A nanobody against plasmid maintenance system killer

Our target is the bacterial protein plasmid maintenance system killer.

Here is its sequence: MTEECVVRFEFKKKKIEALYTEEKNAHKYPDVVVDNFFDIMSVIDAAENEQELYPLKGLRFEKLSGRRGKEGQSSLRLNNQWRLIVVIKKDAQGKYILIIDIEDYH

And here is the starting nanobody, numbered sequentially along the chain: QLQLVESGGGLVQAGGSMRLSCAASRNVINFYIGWHRQAPGKQRELVAKIYSTRTRYADSVKGRFTISRDNTKNTVYLQMNSLKVEDTAVYYCAAYDFYTDEAYWGQGTQVTVSS

Predicted starting complex, target first:
């Protein structure tokens, strides 16, 4: 029995979408970053809405500083060095999560 | 605090099947739970992991191993089919709690696959 009430998400960049859907482009990132990306995407995919993500300390869900933060960008922690960049967007169907990129924060 | 106890390991002939269990001391519905294994002289490696209904497998076990969970029993299972001598290792259950950012490991169970 599976509950299918989950938050929508979309990818801004085809490179990241292909990583998620086809496991392509994994060689462009450290292995641990790819593994953690899939872990975080599993958490996102299972969430009913974006509000369920904020209290998860392990994600380190944080609004970015400066202009990027004013534009709504936030980061989720992949490891000490790498982040998954997302934005909470809204359309006629409601809120969804736009996955922007995997970034080296070192 | 969380305790994990693995069971179900033992000796099995190549080609055989075995089911491992990981019993948690409390509800783990919000945990990322997985099985890792370590053969003598090798680094511990991921075998399979599950979060909610989402699963991932190491390439070496895809199609042969299945991870599943029973939340009413706080238990995660690893069904291992078509076992190979190369699957011989100590198998560990691990759980990660995203709410607290804490990880927990079981003591391990030995699986030995003989030819």
């Amino acid at each position: 029995m599976t509950e299918e009430c989950v938050v929508r998400f979309e990818f801004k960049k085809k490179k990241i979408e292909a990583l998620y859907t086809e496991e392509k482009n994994a060689h462009k990132y450290p292995d641990v970053v790819v593994d953690n990306f899939f872990d975080i995407m599993s958490v996102i995919d299972a969430a009913e809405n974006e509000q369920e993500l904020y209290p998860l300390k392990g994600l380190r869900f944080e609004k970015l500083s400066g202009r990027r933060g004013k534009e709504g960008q936030s980061s989720l922690r992949l490891n000490n060095q790498w982040r998954l960049i997302v934005v909470i967007k809204k359309d006629a169907q409601g809120k969804y999560i736009l996955i922007i990129d995997i970034e080296d924060y070192h | 605090q969380l305790q994990l106890v693995e069971s179900g390991g033992g000796l099995v002939q190549a080609g055989g099947s075995m089911r491992l269990s990981c019993a948690a001391s409390r509800n783990v519905i919000n945990f990322y739970i997985g099985w890792h294994r370590q053969a003598p002289g090798k680094q511990r490696e991921l075998v399979a992991k599950i979060y909610s209904t989402r699963t991932r497998y190491a390439d070496s076990v895809k199609g042969r191993f299945t991870i599943s969970r029973d939340n009413t029993k706080n238990t995660v299972y690893l069904q291992m089919n078509s076992l190979k001598v190369e699957d011989t290792a100590v198998y560990y259950c691990a759980a990660y709690d995203f709410y607290t950012d804490e990880a927990y490991w079981g003591q391990g169970t030995q699986v030995t696959v003989s030819s």

Every structure and binding outcome here is computed, not measured.

1. Relative to the starting design, F98Y and Y99R make the predicted interaction stronger. In the binder's CDR3, Tyr98 lies against target Val43, Leu56, Gly58 and Leu59 as phenylalanine did, keeping the backbone hydrogen bonds to Lys57 and Gly58. Binder Arg99 stays on target Leu56 but leaves Pro55. These contacts don't explain the gain. This mutant becomes the parent, the design we build on.

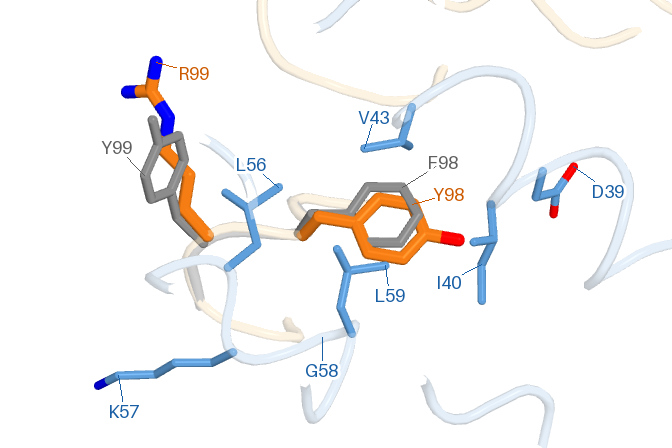
F98Y and Y99R beside target Val43 and Leu56 through Leu59, with old side chains gray, new ones orange and target residues blue. Dashes in these pictures mark polar contacts in a single prediction; the description keeps to bonds found in a majority of the models.

2. With Y32K, Y51G and R56W, predicted affinity is severely compromised, and the binder cannot be placed reliably. In the parent, Tyr32 hydrogen-bonds to target Asp39 and Ser42, Tyr51 covers target Ser42, Val43 and Ala46, and Arg56 pairs with target Asp35 and Asp39. Removing the tyrosines and that arginine together probably undoes the grip on this helix.

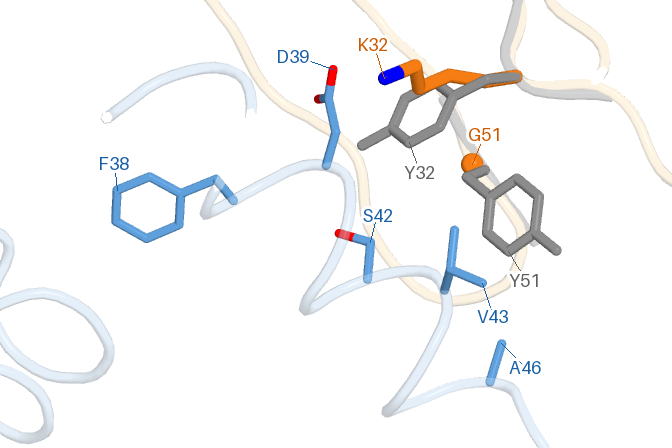
Y32K and Y51G, laid onto the parent's pose, near target Asp39, Ser42, Val43 and Ala46.

3. R54P and R99Y in the binder greatly weaken modelled binding. Binder Arg54 forms a salt bridge with target Asp45, whereas proline makes no lasting contact. Binder Tyr99 recovers target Pro55, but that doesn't compensate. The missing charge is a plausible cause, and proline may also distort CDR2.

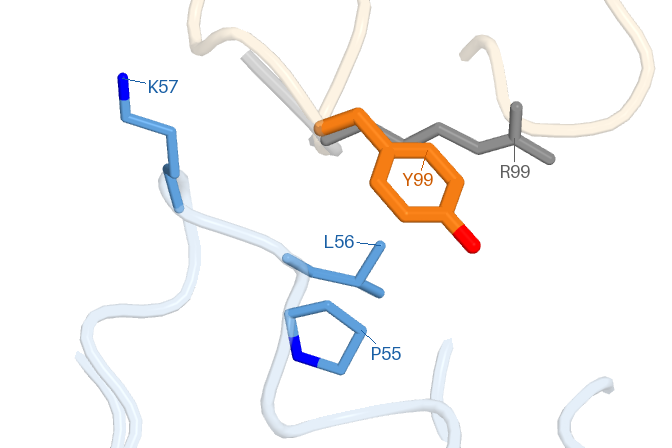
R99Y beside target Pro55, Leu56 and Lys57.

4. The mutant with S52A and R56Y gives a large predicted affinity loss. Binder position 52 only grazes target Ala46 either way. Binder Tyr56 merely brushes target Asp35, giving up arginine's salt bridges and its packing against target Phe38. Binder Tyr32 also loses target Ser42, and binder Tyr51 loses target Ala46, so the arginine may help seat its neighbours.

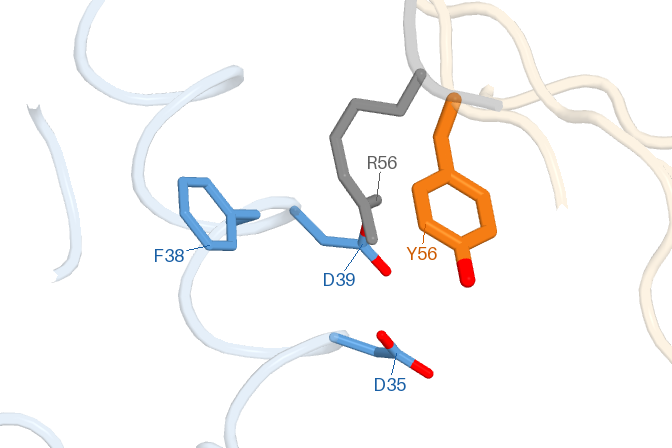
R56Y beside target Asp35, Phe38 and Asp39.

5. After Y51K and Y96F, computed binding is far worse than the parent's, with no dependable pose. The parent's Tyr51 rests on target Ser42, Val43 and Ala46, while its Tyr96 hardly reaches target Gly58. A flexible, charged lysine seems a poor substitute for a ring on that small, largely nonpolar patch, though the edits aren't separated.

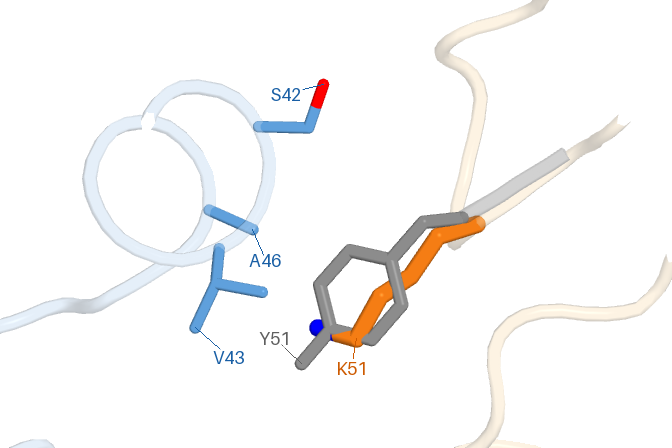
Y51K, laid onto the parent's pose, near target Ser42, Val43 and Ala46.

6. The K49S, R54Q and Y96M mutant shows much poorer predicted binding, and its placement is uncertain. In the parent, Lys49 forms salt bridges with target Asp35 and Asp39, and Arg54 does so with target Asp45. Neutral serine and glutamine cannot replace those ion pairs, which suggests that this acidic helix needs positive partners.

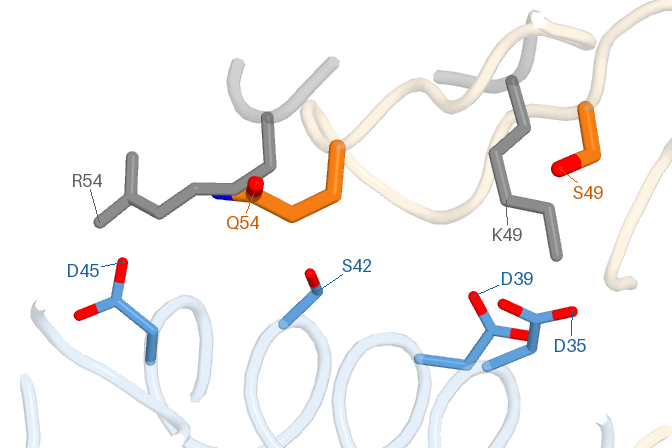
R54Q and K49S with target Asp35, Asp39, Ser42 and Asp45.

7. Relative to the parent, Y51F, Y96S and D101Q make the modelled interaction far weaker, leaving no trustworthy pose. Binder position 51 loses its hydroxyl, 96 loses its ring, and 101 loses the charge that pairs with target Arg60. Any of these could contribute.

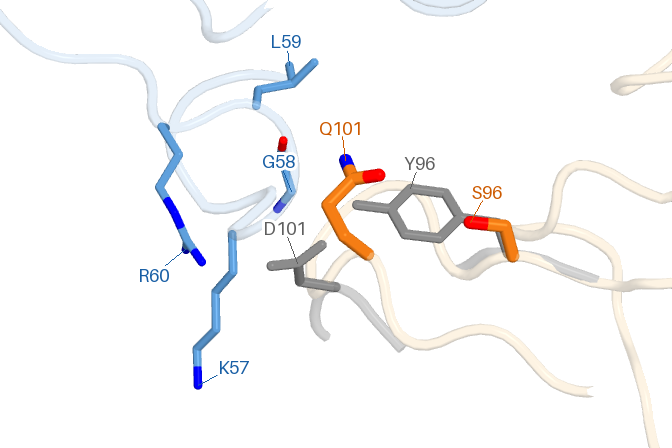
D101Q and Y96S, laid onto the parent's pose, near target Lys57, Gly58 and Arg60.

8. For R56Q, Y96Q and R99Y, expected affinity is badly compromised, and no convincing complex emerges. Glutamine removes the charge that binder Arg56 offers target Asp35 and Asp39, as tyrosine did earlier. That may be the common cause, but the CDR3 edits near target Leu56 and Gly58 could share the blame.

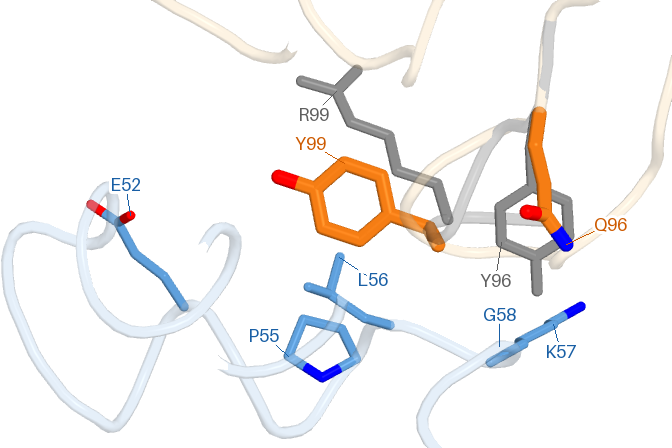
R99Y and Y96Q, laid onto the parent's pose, near target Pro55, Leu56 and Gly58.

9. R54D and R99Y in the binder sharply weaken predicted binding. There is no reliable pose to inspect, but in the parent's geometry binder Asp54 would face target Asp45. An attraction between opposite charges would then become a repulsion, a likely contributor to the loss.

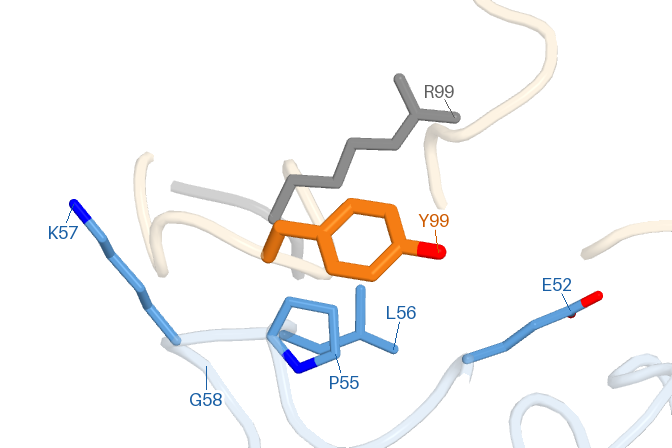
R99Y, laid onto the parent's pose, near target Pro55, Leu56 and Lys57.

10. The mutant with R54Y and R56H gives a predicted affinity loss. Binder Tyr54 lies along target Ser42, Asp45 and Ala46, hydrogen-bonding to the side chain and backbone of Asp45, so it may partly stand in for arginine. But the salt bridges at both edited positions are gone, binder His56 holds no stable contact, and binder Tyr98 slips off target Leu56.

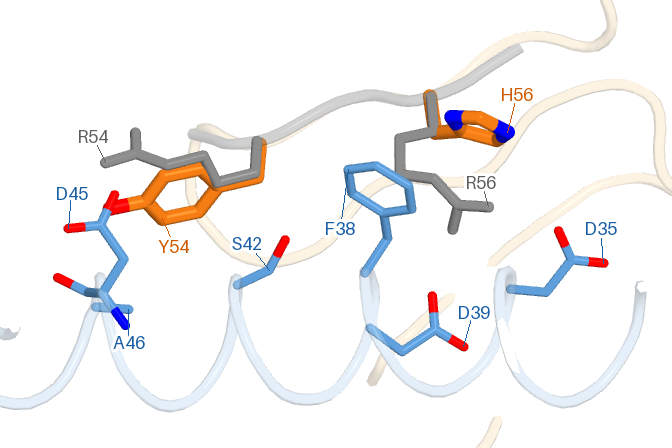
R54Y and R56H with target Asp35, Asp39, Ser42 and Asp45.

11. After Y96L and Y98R, modelled binding is far worse than the parent's, and the binder finds no clear position. The parent's Tyr98 nestles among target Val43, Leu56 and Leu59. Burying arginine's charge there would probably be costly, although the edit at the more peripheral binder position 96 may contribute.

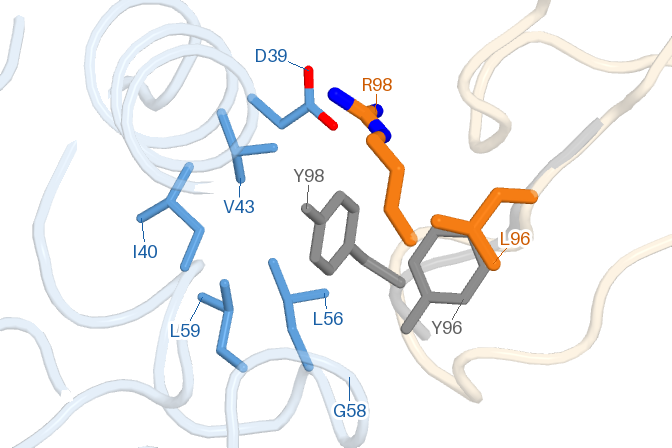
Y98R and Y96L, laid onto the parent's pose, near target Val43, Leu56 and Leu59.

12. The S52K and Y98F mutant shows better predicted binding. Binder Lys52 just skims target Ala46, as serine did. Binder Phe98 keeps tyrosine's packing and backbone hydrogen bonds and also reaches target Ile40. A ring without a hydroxyl may suit this nonpolar pocket, but the first mutant improved with the reverse edit alongside Y99R, so the credit is uncertain. Both edits pass into the new parent.

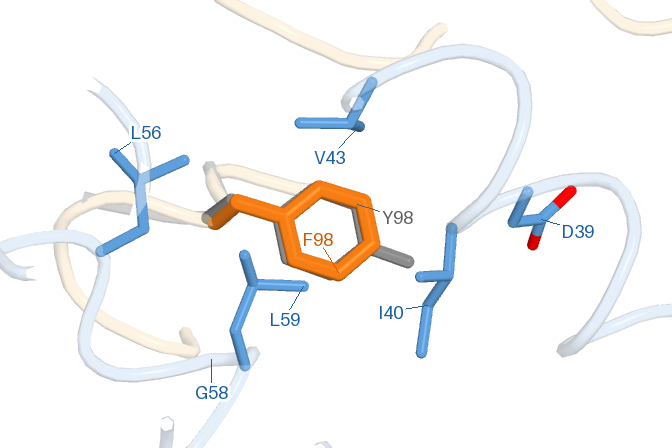
Y98F among target Ile40, Val43, Leu56 and Leu59.

13. Relative to that parent, Y51S and D101E make the computed interaction far weaker, and the binder shifts. Its Ser51 leaves target Val43 and Ala46 and hydrogen-bonds to Asp45. Its Glu101 moves from target Lys57 to Leu56 and bonds to the Gly58 backbone. Binder Thr53 and Arg54 gain hydrogen bonds, but binder Tyr32 loses those to target Asp39 and Ser42. The new polar contacts apparently cannot replace the original fit.

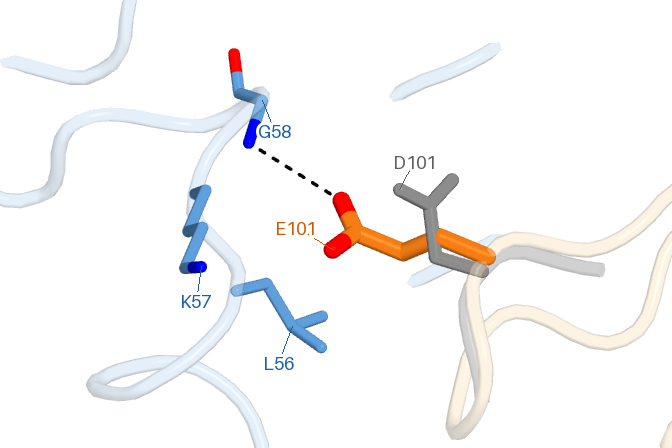
D101E near target Leu56, Lys57 and Gly58, with the parent laid onto the mutant's pose.

14. With Y32I, Y96F and A103D, predicted affinity is improved. In CDR1, binder Ile32 still touches target Asp39, though it lacks tyrosine's hydrogen bonds. Neither Phe96 nor Asp103 of the binder makes a persistent target contact. The contacts at these positions leave the gain unexplained, but they suggest those hydrogen bonds are dispensable. This mutant is now the parent.

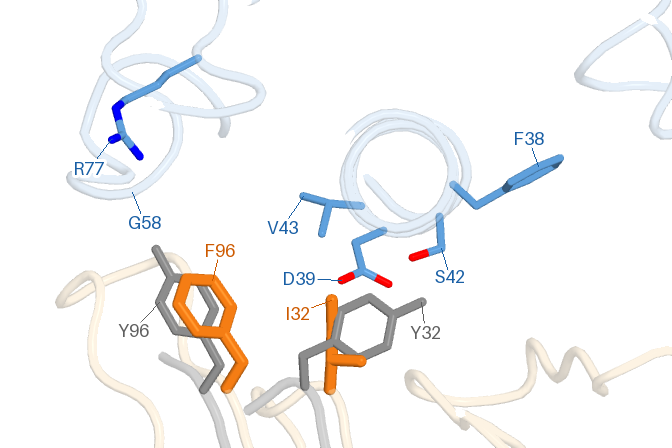
Y32I and Y96F with target Asp39, Ser42 and Gly58.

15. R99Y, T100V and D103Y in the binder weaken modelled binding. Binder Tyr99 gains target Pro55 but loses the backbone hydrogen bond that Arg99 makes to target Lys57 in this parent. Binder Val100 gives up a faint contact with that lysine, and binder Tyr103 only brushes target Asp39. CDR2 also loses contacts with target Ser42 and Asp35, so the fit may loosen beyond CDR3.

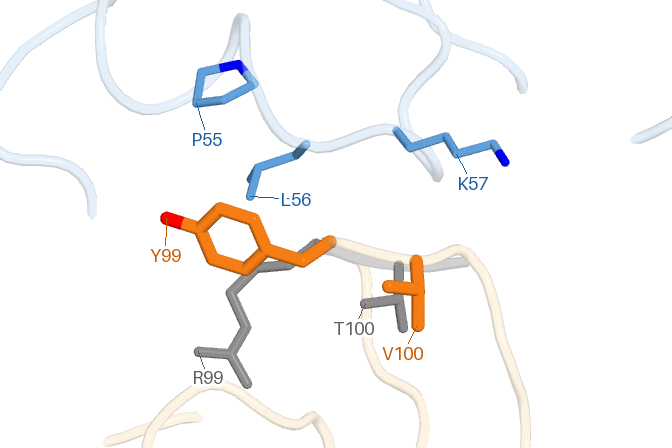
R99Y and T100V beside target Pro55, Leu56 and Lys57.

16. The mutant with R54V and F98V gives a predicted affinity loss. Binder Val54 still touches target Ser42 and Asp45, but without the salt bridge or hydrogen bond. Binder Val98 retains target Val43, Leu56 and Leu59 while losing Asp39, Ile40 and the backbone bond to Lys57. Valine is nonpolar, but probably too small to fill this pocket.

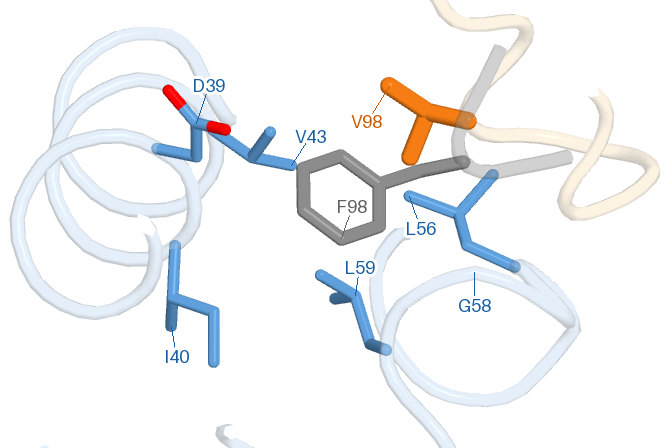
F98V among target Ile40, Val43, Leu56 and Leu59.

17. After I32G and F98Y, expected binding is worse than the parent's. Binder Gly32 has no side chain to rest on target Asp39. Binder Tyr98 keeps its backbone hydrogen bonds but no longer packs against target Asp39, Ile40 or Gly58, and binder Arg99 leaves target Leu56. Although binder Phe96 picks up target Gly58, the lost packing plausibly outweighs it.

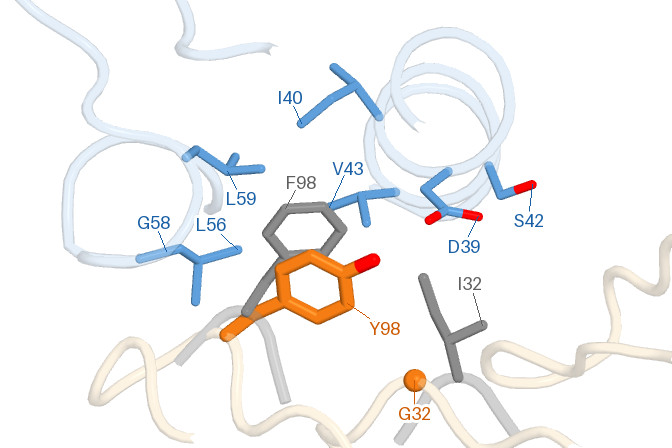
F98Y and I32G with target Asp39, Ile40, Val43 and Gly58.

The best design is therefore mutant 14, predicted to bind far better than the start. It carries Y32I, S52K, Y96F, Y99R and A103D, with position 98 back at phenylalanine.

Here is its sequence: QLQLVESGGGLVQAGGSMRLSCAASRNVINFIIGWHRQAPGKQRELVAKIYKTRTRYADSVKGRFTISRDNTKNTVYLQMNSLKVEDTAVYYCAAFDFRTDEDYWGQGTQVTVSS

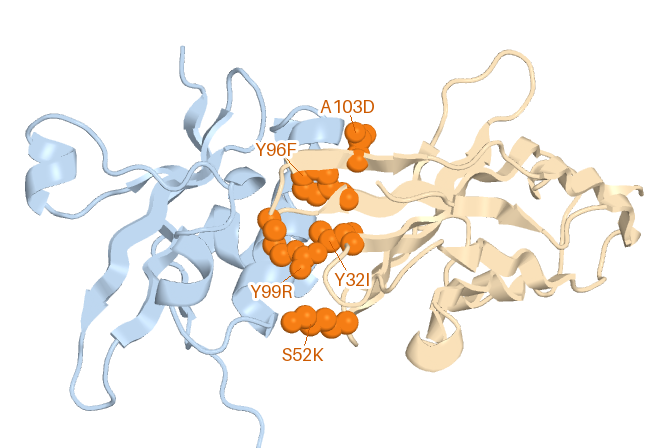
The final complex, with the target pale blue, the binder pale orange and side chains that differ from the start as orange spheres.

So what does this target want? Since every mutant combines edits, each preference is an inference. Along the target's acidic helix, the predictions favor positive side chains: binder Lys49 and Arg56 against target Asp35 and Asp39, and binder Arg54 against target Asp45. They also favor keeping the ring of binder Tyr51 over target Ser42, Val43 and Ala46. At binder position 32, isoleucine's packing on target Asp39 appears sufficient.

In CDR3, they favor an aromatic ring at 98, probably best as phenylalanine, among target Ile40, Val43, Leu56 and Leu59, with its backbone bonded to target Lys57 and Gly58. Beside it, they favor arginine over tyrosine at binder position 99, and keeping binder Asp101 opposite target Arg60.

The predictions argue against neutralizing or reversing the CDR2 charges, shrinking binder positions 32, 51 or 98 to very small residues, and placing a charge at 51 or 98. They favor a binder that meets the aspartates with positive charges and covers the nonpolar patches with rings.